Editing a nanobody against a MarR family regulator

The target was a MarR family transcriptional regulator from Rhodospirillaceae, possibly a single domain of it.

Target sequence: MPPPLPTTPVPALVLPQQRLLLQLVAMSGDIAVTHTAPSSILWRTLDECVAQRWVDRTEISPGVYKVTLRPRGRAIARAEEAGAPPGADT

Starting nanobody: QVQLQESGGGLVQAGGSLRLSCAASGSTSSIVLTGWYRQAPGKEREQVAGIYSSGSTGYADSVKGRFTISRDNDTVYLQMNSLKPEDTAVYYCAANDATRSGSDDEPGYWGQGTQVTVSS

Backbone model:
Amino acid sequence: MPPPLPTTPVPALVLPQQRLLLQLVAMSGDIAVTHTAPSSILWRTLDECVAQRWVDRTEISPGVYKVTLRPRGRAIARAEEAGAPPGADT
Amino acid sequence: QVQLQESGGGLVQAGGSLRLSCAASGSTSSIVLTGWYRQAPGKEREQVAGIYSSGSTGYADSVKGRFTISRDNDTVYLQMNSLKPEDTAVYYCAANDATRSGSDDEPGYWGQGTQVTVSS
């Protein structure tokens, strides 16, 4: 009996630092980062967002990576940017 | 190239505990995220916990403070305490690998699932 594959998005578990990174990329457009501190909060958060397939990380020159939002990452970032307040009354 | 095998499910009374295990085999060094998911009858599948290769963990609000995800080598555990009838579901282990050419339409690898039933 093969395990079911998710054919629809499951609710994402988004950590606060991950959401902030996604929002930054959404507001700034694609960003470039360097691989200078692999244990840094920024790089670890980027690794995590790549692992969730919310962003792409593409090496554009040695040690320099372009970060772009994938559709799911953009949706997560825009859920907050759309101005929906926490605990909205509707 | 990765196989996942869950174990540890079963029947338990409310307030009790269970520990699920997810043993990975194959090309396990490529795993960057392992998660536990659950699907109750008539409900959509949801992620309840995840652990990244970095060691960072995340939890759904419905299980925070009660469930703990951990990793020991190639085995990921889910310690479930203070279980409630609403935790009844089939629990699945799933993992993503570091592939750069893969699609984001499907998760990388899934286990077969293990039933957890919490009776009141």

The site combined a proline-rich N-terminal stretch with a helix bearing the target's Glu48, Ala51 and Gln52. The nanobody initially met the helix with its CDR loops and the N-terminal stretch with its framework. Its residues are numbered sequentially, not by an antibody scheme. All structures and outcomes here were computed, and real binding may differ.

Each mutant was built on and compared with the baseline, the best design up to that point. Edits always refer to the nanobody.

1. Y52I with D105L gave a far lower predicted affinity. The mutant could not be placed reliably on the target. In CDR2, Tyr52 had hydrogen-bonded to the target's Gln18 and Gln52 and lain against Glu48 and Ala51, whereas Asp105 in CDR3 had no lasting partner. Isoleucine lacks both ring and hydroxyl, making Y52I the likelier cause.

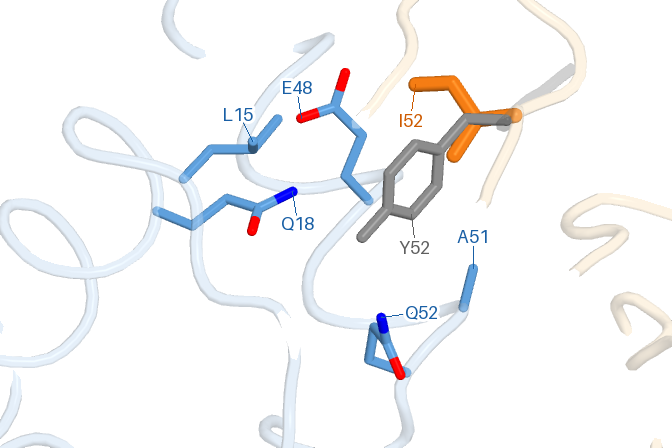
Y52I near the target's Gln18, Glu48 and Gln52, with the old side chain gray, the new one orange and target residues blue. Only one of the repeated predictions is pictured each time, with dashes for its possible hydrogen bonds; the description keeps to bonds found in a majority of the models.

2. S56V and S103N left predicted affinity about the same. CDR2 position 56 traded a hydrogen bond with the target's Glu48 for nonpolar contact with Leu15, perhaps an even exchange. CDR3 position 103 merely brushed the target before and after.

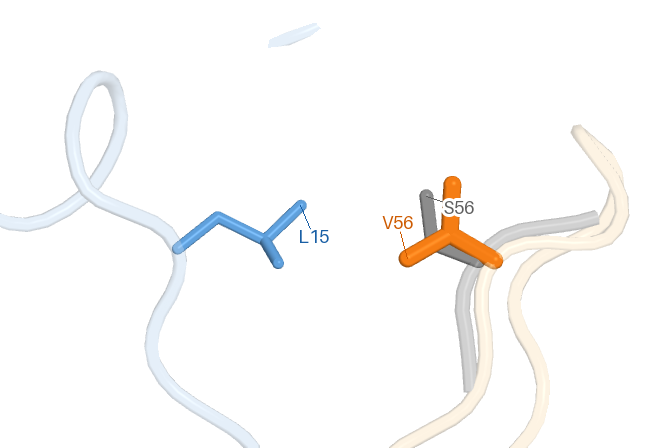
S56V beside the target's Leu15.

3. V32I, L33M, S54E and G55T together made little difference to predicted affinity. In CDR1, Ile32 rested on the target's Ala51 as valine had, while Met33 lost most of leucine's packing. Glu54 gave up serine's contacts with the target's Arg44 and Glu48, and Thr55 found no partner. New hydrogen bonds from the nanobody's Gln47 and Asn96 may have compensated.

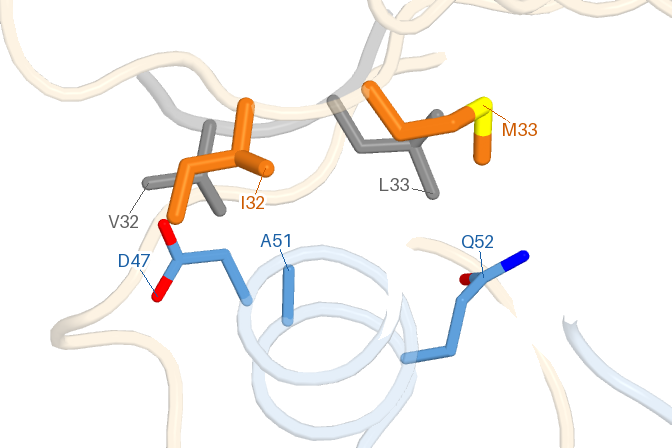
V32I and L33M near the target's Asp47, Ala51 and Gln52.

4. With L33P and R100K, the mutant was expected to be a much weaker binder. No dependable pose emerged. Leu33 had covered the target's Ala51 and Gln52, and proline, which restricts the backbone and lacks an amide hydrogen, may have distorted CDR1. The CDR3 edit kept the charge of a residue that only grazed the target's Val50.

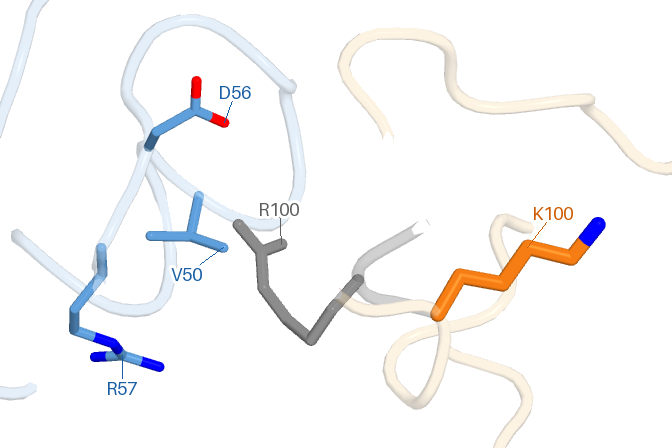
R100K near the target's Val50, Asp56 and Arg57.

5. Predicted affinity was far lower for Y52Q, N96D, R100Q and S103H. The pose was uncertain, but two edits had removed useful chemistry: the ring of Tyr52, and the amide of Asn96 in CDR3, which had hydrogen-bonded to the backbone of the target's Ala51. Positions 100 and 103 had been peripheral.

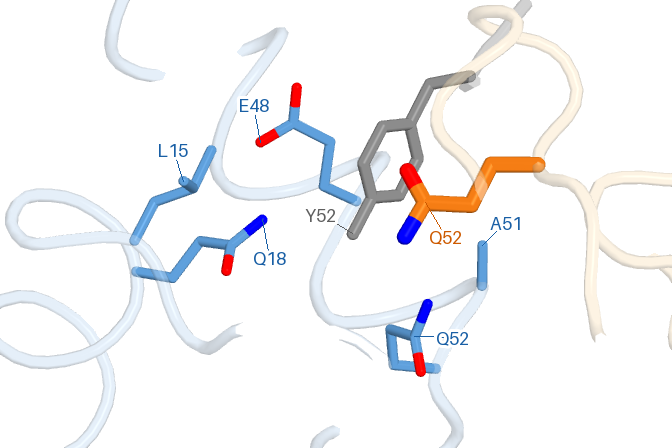
Y52Q among the target's Leu15, Gln18, Glu48 and Gln52.

6. L33I, S56D, R100D and P107Y gave a higher predicted affinity and became the baseline. The nanobody shifted, and Tyr107 in CDR3 packed against and hydrogen-bonded to the target's Gln52, where proline had made no steady contact. Ile33 kept contact with Ala51, and the nanobody's Asp56 met Leu15 instead of Glu48. Asp100 sat near the target's own Asp56, a potentially repulsive pairing. The tyrosine plausibly helped, though no edit was isolated.

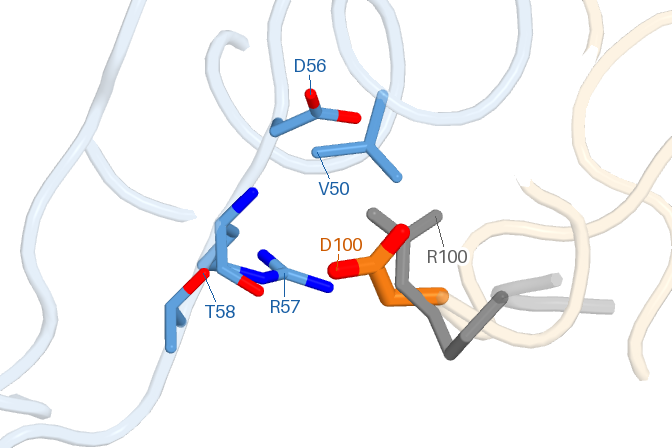
R100D near the target's Val50, Asp56 and Arg57.

7. Adding G58M and G108K left predicted affinity essentially unchanged. Met58 in CDR2 leaned on the target's Leu13, which glycine had scarcely reached, and Lys108 in CDR3 skimmed Arg53. The nanobody's Asp104 gained a backbone hydrogen bond, but Tyr52 lost one to the Leu13 backbone and Trp110 left the target's Pro2. Gains and losses may have cancelled.

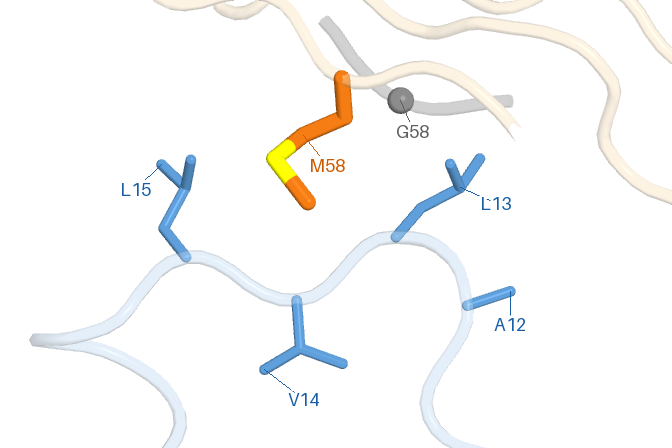
G58M beside the target's Ala12, Leu13 and Leu15.

8. The mutant carrying G50Y, Y52H, Y59W and S103N was expected to bind far more weakly. It had no trustworthy pose. Histidine probably could not reproduce the reach of Tyr52 to the target's Leu13, Gln18 and Gln52. CDR2 also gained bulk at Gly50 and Tyr59, both at the fringe of Leu13. Ser103 had bonded to the target's Arg70 through its backbone, which asparagine retains.

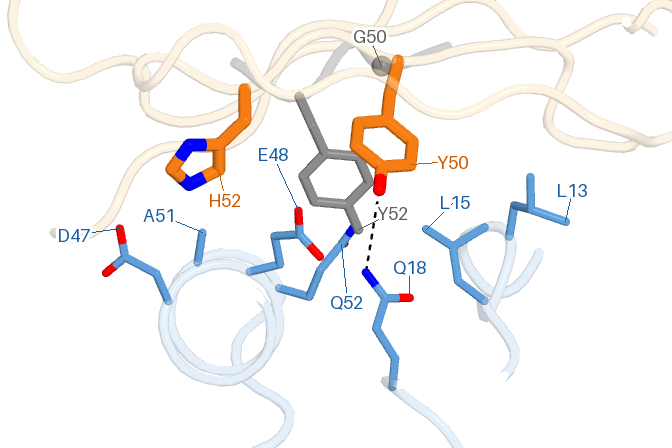
Y52H and G50Y near the target's Leu13, Leu15, Gln18 and Gln52.

9. D97K and S101A, both in CDR3, yielded a design expected to be a stronger binder, and it became the baseline. In a shifted pose, Ala101 settled against the target's Asp56 and formed a backbone-to-backbone hydrogen bond with Arg57, where serine had had no steady partner. Asp100 gained a salt bridge to Arg57, and Tyr107 lay against the target's Arg53. Lys97, like the aspartate, only brushed Ala51. Engaging the target's strand apparently outweighed the losses, which included the salt bridge from Asp105 to the target's Arg70.

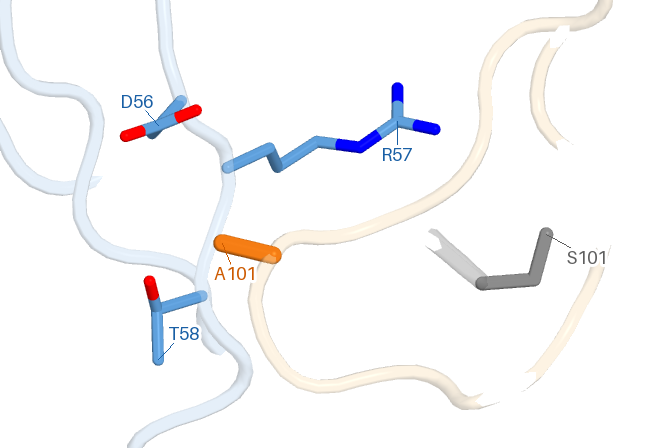
S101A beside the target's Asp56, Arg57 and Thr58.

10. A98F plus D100A sharply lowered predicted affinity. No clear pose remained. Ala98 in CDR3 had nestled against the target's Asp47 and Val50, with a backbone hydrogen bond to Arg57, so phenylalanine may have been too large. Alanine at 100 could not keep the salt bridge. Either edit might have sufficed.

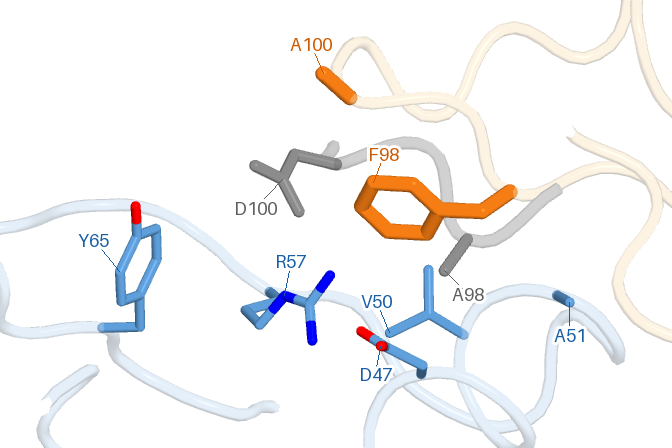
A98F and D100A near the target's Asp47, Val50 and Arg57.

11. G50Q, Y52S, D100G and Y107F produced a mutant expected to be a much weaker binder. The pose moved, with the nanobody's Gln50 reaching the target's Leu13 backbone and Leu15. Ser52, however, held only Glu48, losing the bonds to the target's Gln18 and Gln52. Gly100 lost the Arg57 salt bridge, and Phe107 lay on Pro9 instead of Leu5 and Arg53. The new contacts seemingly could not replace the old.

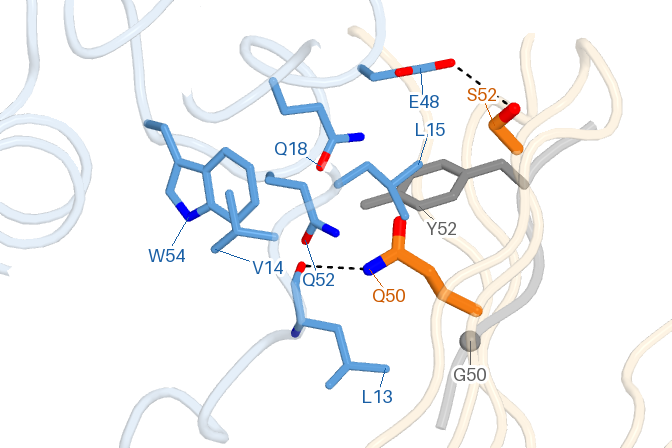
Y52S and G50Q near the target's Leu13, Leu15, Gln18 and Glu48.

12. Predicted affinity was much lower with V32I, G50F, Y59R and N96D. Ile32 preserved valine's contacts, Phe50 hardly met the target, and Arg59 lost touch with it. Asp96 exchanged the hydrogen bond to the target's Ala51 backbone for a salt bridge with Arg53. The pose shifted, costing framework Gln47 its packing on Leu13 and Asp100 its packing on Arg57. A new salt bridge thus did not ensure a better prediction.

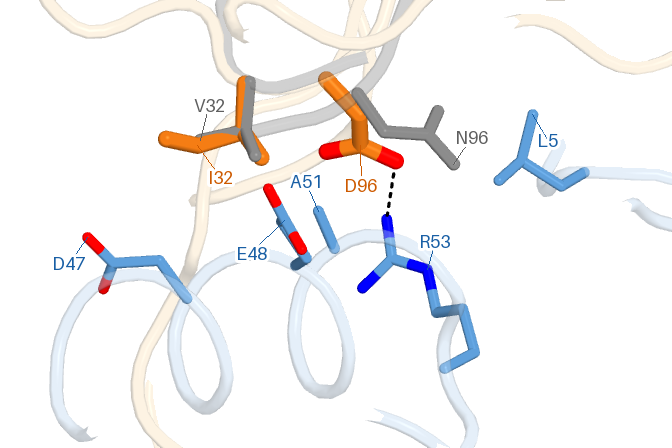
V32I and N96D near the target's Glu48, Ala51 and Arg53.

13. For Y59R and T99G, predicted affinity was lower. Both positions touched the target only lightly before and after, so their own contacts explain little. Elsewhere, Asp100 and Tyr107 lost packing on the target's Arg57 and Arg53, and Glu106 approached the target's like-charged Asp56. Glycine may have loosened CDR3.

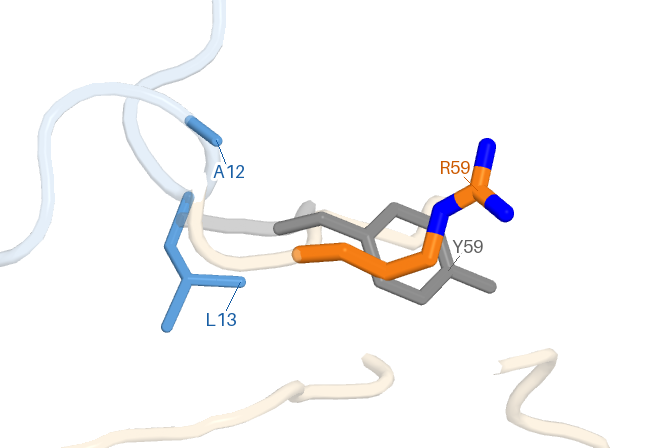
Y59R near the target's Ala12 and Leu13.

14. V32L, G50Y, Y59H and D100Y were together expected to make a far weaker binder. The mutant had no reliable placement. Val32 had fitted against the target's Asp47, Glu48 and Ala51, and leucine branches differently. Tyr50 added bulk near Leu13, His59 altered a marginal contact, and Tyr100 removed the charge facing Arg57. Their effects could not be separated.

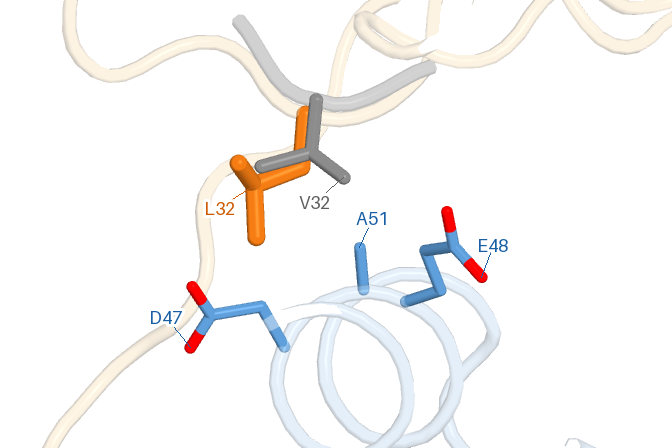
V32L against the target's Asp47, Glu48 and Ala51.

15. G50S combined with G58Y resulted in lower predicted affinity. Tyr58 packed against the target's Val10 and Leu13 and hydrogen-bonded to the Pro11 backbone, while Ser50 found no partner. The pose shifted, Trp110 left the target's Pro3, and the nanobody's Asp56 neared the acidic Glu48. Either the large ring or the loss of Gly50 may have disturbed the fit.

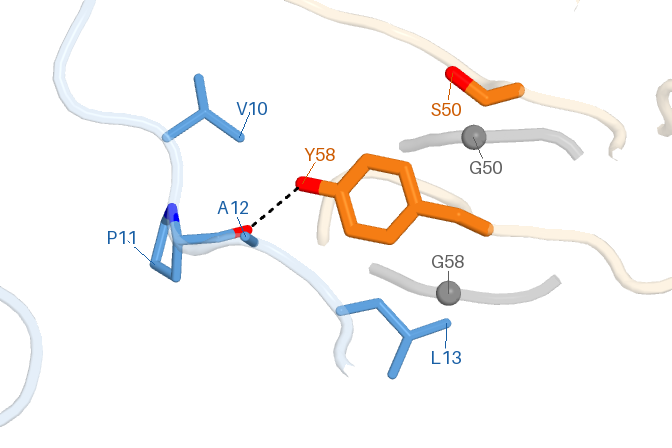
G58Y and G50S near the target's Val10, Pro11 and Leu13.

16. G58V with T99V gave a higher predicted affinity and became the baseline. Val58 contacted the target's Leu13 and Leu15, a nonpolar patch suited to a compact hydrophobic side chain, while Val99 only skirted Val50 and Arg53. Framework Glu44 gained contact with the target's Thr8. These gains apparently outweighed the lost hydrogen bonds from Tyr52 to the Leu13 backbone and from the Ala98 backbone to Arg57, as well as the approach of the nanobody's Asp56 to Glu48.

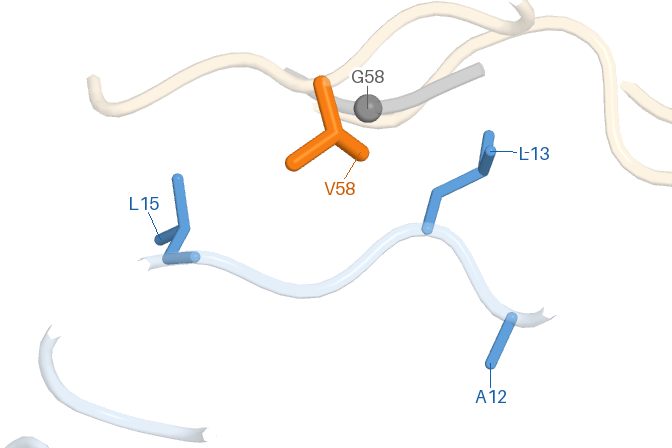
G58V beside the target's Ala12, Leu13 and Leu15.

Mutant 16 was the best design overall, carrying L33I, S56D, G58V, D97K, T99V, R100D, S101A and P107Y. Its interface was modelled with confidence, and its predicted affinity was far higher than the starting nanobody's.

Final nanobody: QVQLQESGGGLVQAGGSLRLSCAASGSTSSIVITGWYRQAPGKEREQVAGIYSSGDTVYADSVKGRFTISRDNDTVYLQMNSLKPEDTAVYYCAANKAVDAGSDDEYGYWGQGTQVTVSS

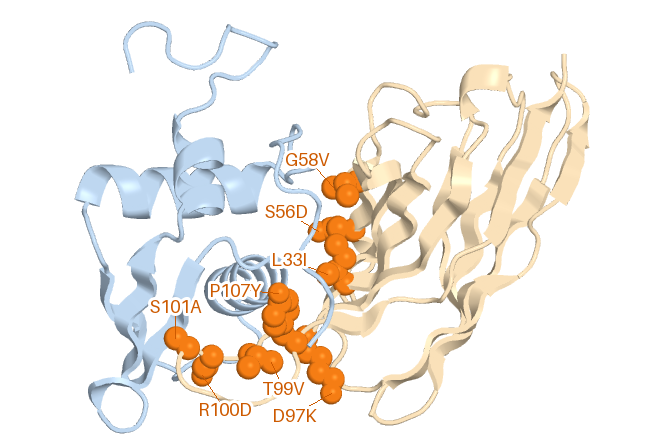
The final complex, with the target pale blue, the nanobody pale orange and side chains that differ from the start as orange spheres.

Because edits came in groups, the lessons for single positions are inferences. At the helix, the predictions favored Tyr52, whose ring packed on the target's Leu15 and Glu48 while it hydrogen-bonded to Gln18 and Gln52. They also favored Asn96 for bonding to the Ala51 backbone, and aliphatic residues at 32 and 33. In CDR3, they favored small alanines at 98 and 101, an acidic Asp100 facing the target's Arg57, and an aromatic Tyr107 against Arg53. Along the target's N-terminal stretch, they favored a compact Val58 on Leu13 and Leu15, with framework Tyr37, Gln47 and Trp110 retained.

The predictions argued against replacing the nanobody's Gly50, Tyr52, Tyr59 or Asn96, or Asp100 once it had paired with Arg57, since every such mutant was expected to bind more weakly. Proline at 33 and a bulky ring at 98 also appeared only in mutants with far lower predicted affinity.